Researcher: The target is an RNA-binding S4 domain-containing protein from Sphingomonas, possibly just one domain of it. Its site combines strands with neighboring loops, and the binder is an antibody Fv, numbered sequentially along each chain.

Target: MADSMRLDKFLWFARIVKTRSFAQAMAEQGHLRIDGRPIDRAAAPVRIGNILTFATHRGEVRTIRIEALPVRRGPPTEASACFQDLTPGN

Starting design: VH: EVQLVESGGGLVQPGGSLRLSCAASGFTFSDYSMHWVRQAPGKGLEWVARISPSKGTTRYADSVKGRFTISADTSKNTAYLQMNSLRAEDTAVYYCARTLSKGRVRGDFFAYWGQGTLVTVSS VL: DIQMTQSPSSLSASVGDRVTITCRASQDIEIRMVNFLAWYQQKPGKAPKLLIYWGWILQSGVPSRFSGSGSGTDFTLTISSLQPEDFATYYCQQFLSESLTFGQGTKVEIK

How do they meet?

Modeller: VL does most of the touching, through CDR-L1, CDR-L2 and one framework residue, while CDR-H3 of VH reaches target G59 and V61. All structures and binding effects here are computed, and none is measured.

Researcher: What happens in the opening round, with VL M33F, N35Q and S60Y?

Modeller: The set is predicted to be beneficial and becomes the working design. In CDR-L1, F33 keeps methionine's contacts with target D35 and I51 and adds G36, where the absence of a side chain may suit a flat ring. VL Q35 grazes target R33, and VL Y60 makes no lasting contact. The credit can't be divided among them.

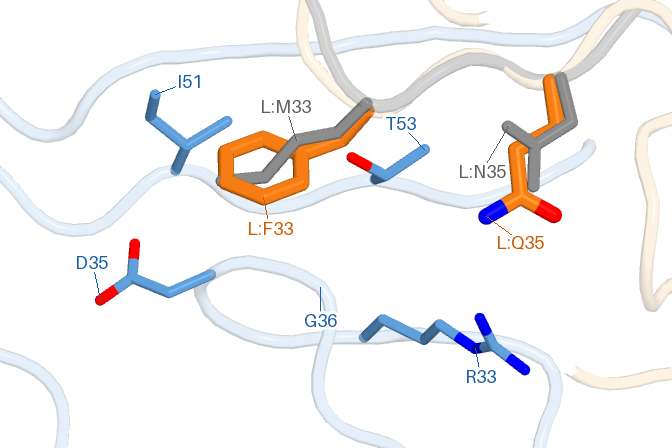
VL M33F and N35Q near target R33, D35, G36 and I51, with old side chains gray, new ones orange and target residues blue. In every panel, a dashed line is a polar contact in that particular model; some don't hold up in repeat predictions, and the text doesn't count them.

Researcher: And VL R32N with L58N?

Modeller: This is expected to be a stronger binder, so both replacements carry forward. Like the arginine, VL N32 hydrogen-bonds through its backbone to target T63 and also bonds to the L86 backbone, but it now nestles against L86 too. VL V34 gains contact with target T63, and VL N58 in CDR-L2 brushes target H31. A closer fit may explain the pair's gain.

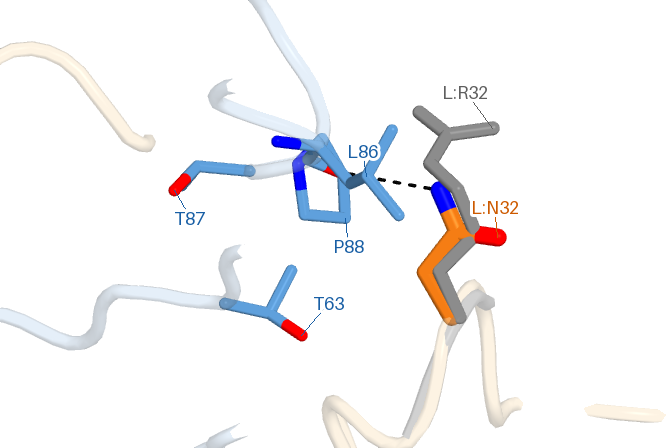
VL R32N beside target T63, L86 and P88.

Researcher: What about VH L100Y and F109L with VL F33L?

Modeller: The calculation strongly disfavors them. VL L33 loses the ring's contact with target G36. In CDR-H3, Y100 still meets target G59, but L109 loses its faint touch there. The bond from VL N32 to target T63 also goes. No single replacement can be blamed.

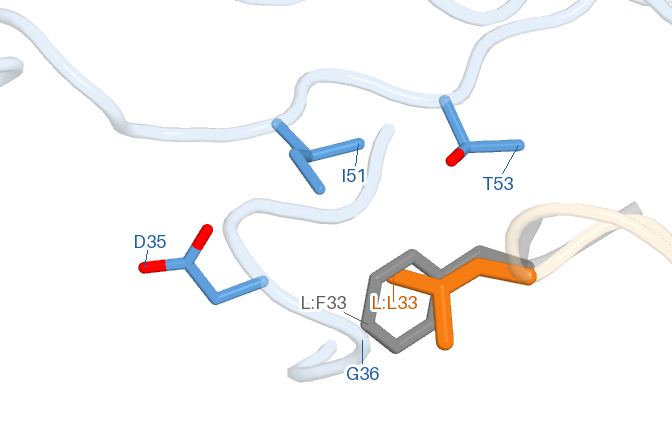
VL F33L with target D35, G36 and I51.

Researcher: How does VH L100I fare with VL F33T and V34H?

Modeller: It is expected to be a much weaker binder. No reliable pose emerges, so the new contacts are unknown. VL V34 ordinarily sits against target V61, T63 and P88, a largely nonpolar patch that might suit a bulkier, polar histidine poorly.

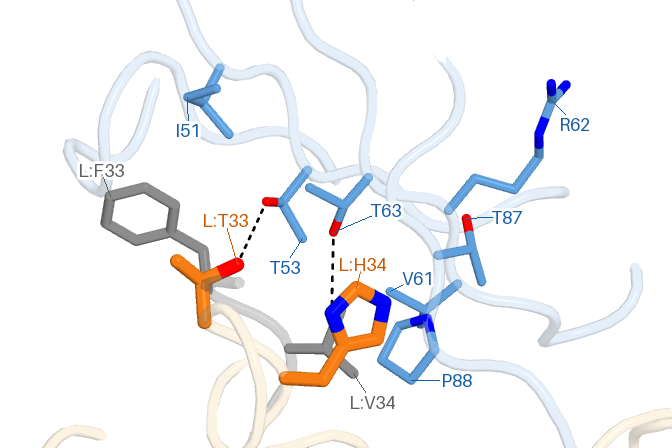
VL V34H and F33T near target I51, V61, T63 and P88.

Researcher: What does VL Y53N do in the framework?

Modeller: It is predicted to be deleterious. The tyrosine lies against target G59, whereas asparagine hydrogen-bonds to that backbone. VH S101 gains a bond to target E60, but VL W54 loses its bond to G59 and VL N32 its bond to T63. The new bonds apparently don't compensate.

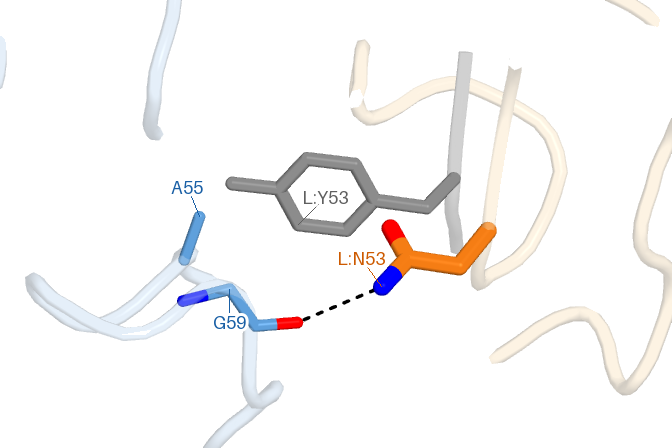
VL Y53N near target A55 and G59.

Researcher: Suppose we combine VH S101Y with VL F33H and Q35W?

Modeller: That is heavily disfavored by the calculation, and the placement becomes uncertain. Two residues that only skim the target, VH S101 at R58 to E60 and VL Q35 at R33, become large aromatics. Crowding is possible, but so is poorer packing at VL 33.

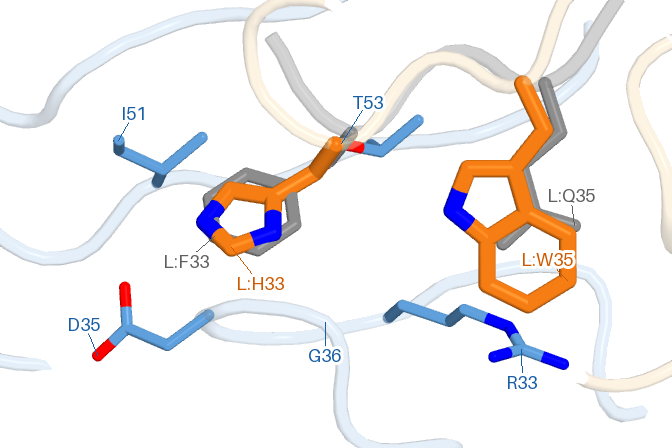
VL F33H and Q35W near target R33, D35 and I51.

Researcher: And VL Y53H?

Modeller: A weaker binder is expected. Histidine only grazes target G59, suggesting that its smaller ring covers the glycine less well than tyrosine does.

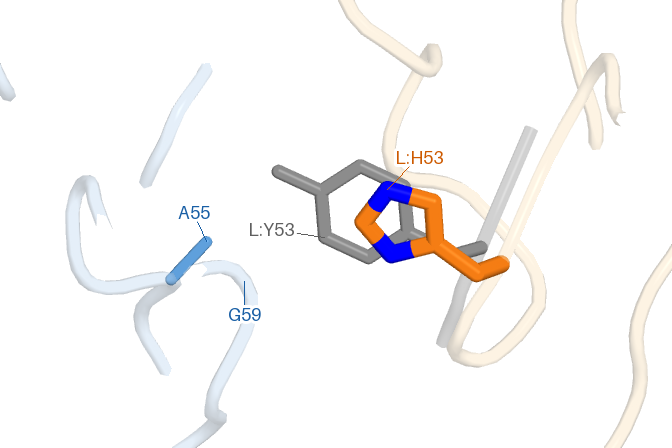
VL Y53H near target A55 and G59.

Researcher: What about VH R104K in CDR-H3?

Modeller: It is predicted to be neutral, and the working design keeps arginine. That residue brushes target G89 and N90, while the lysine bonds to N90 through its backbone. Both are positively charged, and a bond at the probably mobile end of the target may count for little.

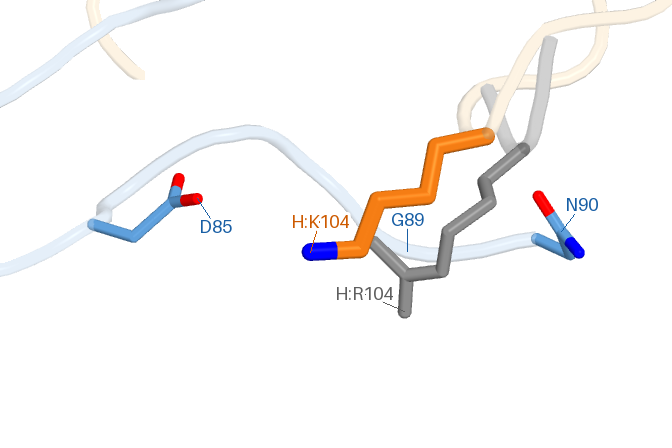
VH R104K beside target G89 and N90.

Researcher: How does VL I57F fare in CDR-L2?

Modeller: The calculation favors it, and it joins the working design. Phenylalanine retains isoleucine's contacts with target H31 and A55 and extends to T56 and H57, plausibly because a broad ring can span the surface between the histidines. VL Y53 gains a bond to the target T56 backbone, and VH L100 and S101 settle against target R58 and G59 respectively, though VL W56 loses target L32.

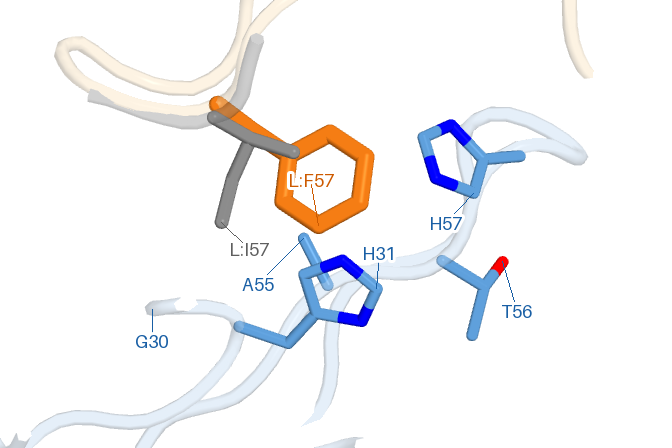
VL I57F among target H31, A55, T56 and H57.

Researcher: And VH L100T with VL F33Y?

Modeller: Together they are predicted to be neutral and aren't kept. Tyrosine preserves the contacts with target D35, G36 and I51, while threonine merely grazes R58, where leucine covers R58 and G59. Other contacts come and go, so opposing effects could be cancelling.

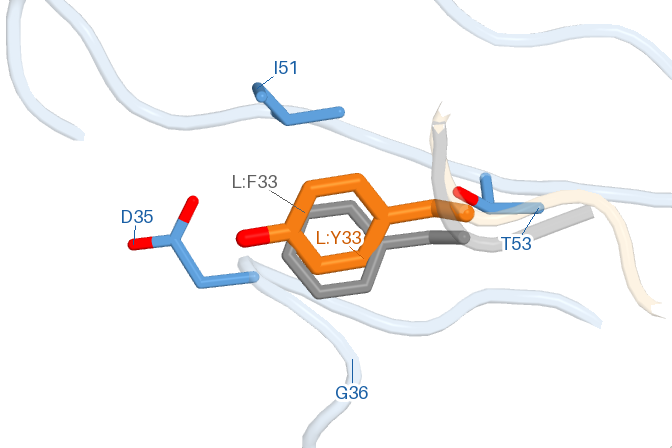
VL F33Y with target D35, G36 and I51.

Researcher: What does VL Y53H do now that VL F57 is present?

Modeller: This time the calculation shows little difference, and tyrosine stays. Histidine gives up the bond to target T56 and only lightly touches T56 and G59. The contacts don't explain why that is tolerated here.

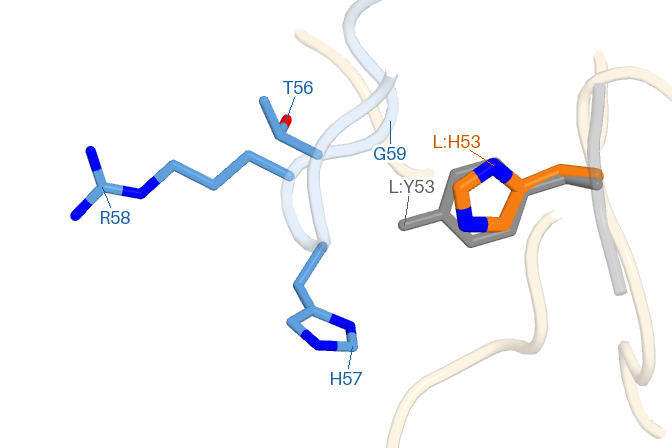
VL Y53H beside target T56 and G59.

Researcher: And VL Y53Q?

Modeller: It is predicted to be strongly deleterious. Glutamine trades tyrosine's packing and its bond to target T56 for a bond to the G59 backbone. The pose shifts, and VH L100 and S101 lose their hold on target R58 and G59.

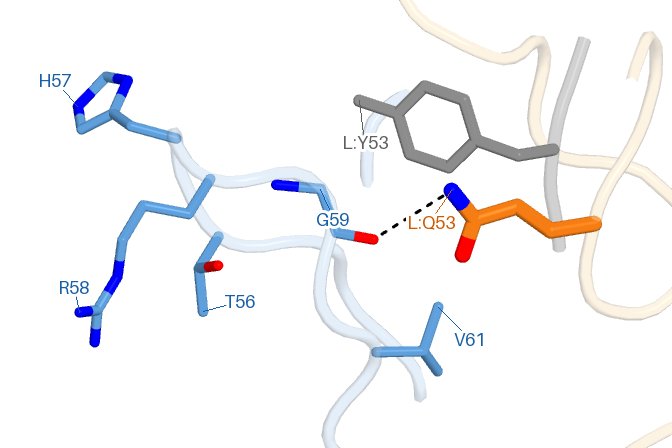
VL Y53Q near target T56, R58 and G59.

Researcher: What about VL Y53T?

Modeller: A far weaker binder is expected. The short threonine has no stable contact where tyrosine reaches target T56 and G59. VH L100 loses target R58, and VH S101 loses G59. Since only histidine ever matches tyrosine, a ring here seems to help seat the neighboring residues.

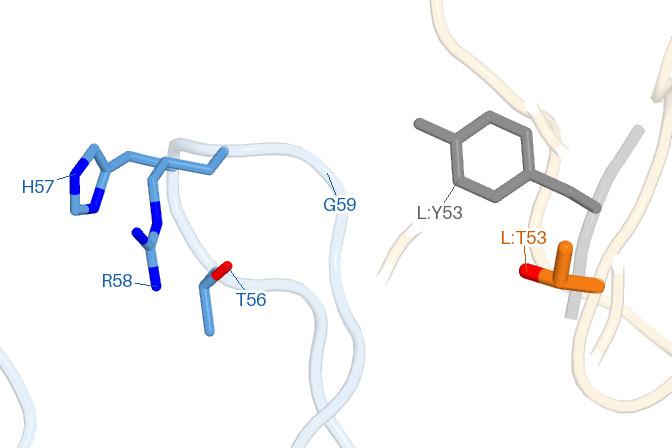
VL Y53T near target T56 and G59.

Researcher: How about VH R104K with VL F33M and F57I?

Modeller: The combination is sharply disfavored by the calculation. Restoring the starting VL residues forfeits target G36 at position 33 and target T56 and H57 at position 57, along with VL Y53's bond to T56. VH K104 just brushes target N90. Since that replacement alone is predicted to be neutral in an earlier round, the lost rings are the likelier cause.

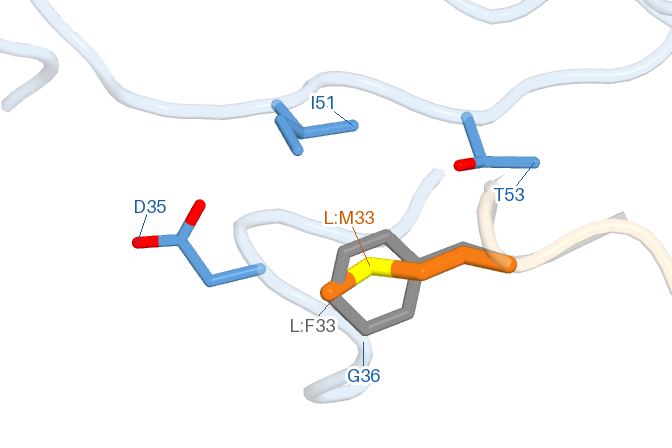
VL F33M with target D35, G36 and I51.

Researcher: And VH F109S with VL F57T?

Modeller: These are predicted to be severely deleterious, with no dependable pose. Threonine probably can't span target H31 to H57 as the ring does. VH F109 scarcely meets target G59 but may support CDR-H3, so either replacement could be responsible.

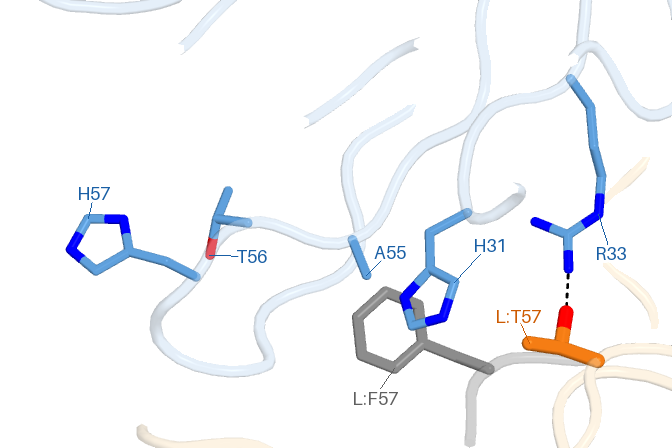
VL F57T near target H31, A55 and H57.

Researcher: What does VH S101N do?

Modeller: It is expected to give a much weaker binder. Serine fits against target G59, while asparagine only skims R58, G59 and E60. VL N32 loses both its hydrogen bonds, and VL Y53 loses its bond to target T56. A slightly larger side chain here may unsettle the wider interface.

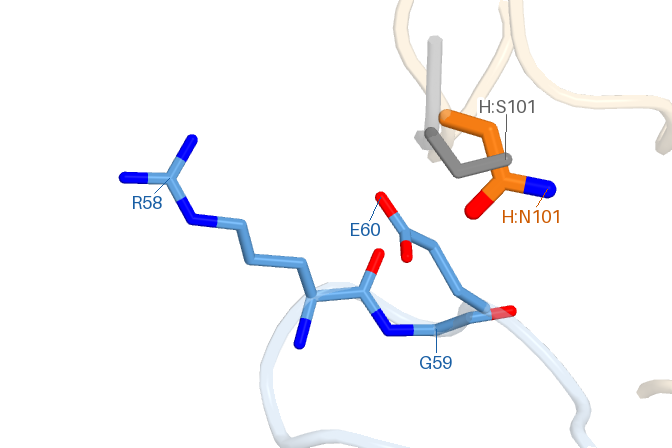
VH S101N beside target R58, G59 and E60.

Researcher: And VL W54K in CDR-L2?

Modeller: The calculation disfavors it. Lysine still touches target V61 but lacks tryptophan's bond to the G59 backbone. The pose moves, VL Y53 bonds to G59 instead, and VH L100 and S101 lose their packing. Tryptophan's rigid ring, carrying its own hydrogen-bond donor, probably holds this spot better than a flexible chain.

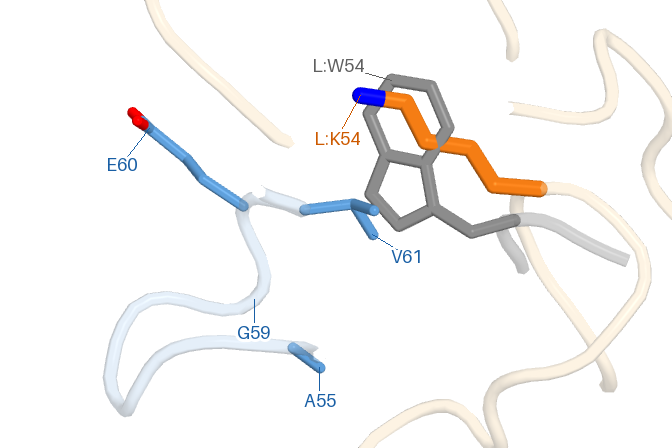
VL W54K near target G59 and V61.

Researcher: Which design comes out best overall?

Modeller: The one with VL R32N, M33F, N35Q, I57F, L58N and S60Y, and VH unchanged. It is expected to be a far stronger binder than the start, with a confidently modelled interface.

Final design: VH: EVQLVESGGGLVQPGGSLRLSCAASGFTFSDYSMHWVRQAPGKGLEWVARISPSKGTTRYADSVKGRFTISADTSKNTAYLQMNSLRAEDTAVYYCARTLSKGRVRGDFFAYWGQGTLVTVSS VL: DIQMTQSPSSLSASVGDRVTITCRASQDIEINFVQFLAWYQQKPGKAPKLLIYWGWFNQYGVPSRFSGSGSGTDFTLTISSLQPEDFATYYCQQFLSESLTFGQGTKVEIK

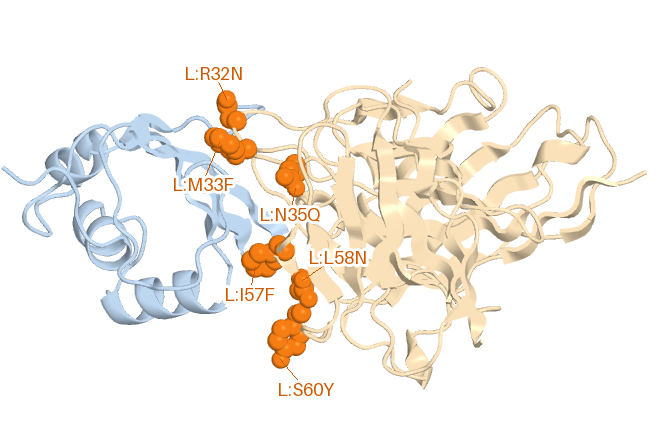
The whole final complex, with the target pale blue, the binder pale orange and side chains that differ from the start as orange spheres.

Researcher: What does this target want from a binder?

Modeller: The predictions favor aromatic coverage from VL: phenylalanine at 57 across target H31 and A55 to H57, tyrosine at 53 over target G59, and tryptophan at 54 against target V61, bonded to the G59 backbone. Phenylalanine, or perhaps tyrosine, suits VL 33 over target D35, G36 and I51, though no round isolates it.

In the favored design, VL N32 bonds to target T63 and L86, VL I31, V34 and F36 surround target P88, and VL W56 lies on target H31, R33 and F54. VH contributes L100 and the small S101 around target R58 and G59.

The predictions argue against enlarging VH S101 and against trading the rings at VL 53, 54 and 57 for non-aromatic side chains, even where a new hydrogen bond appears.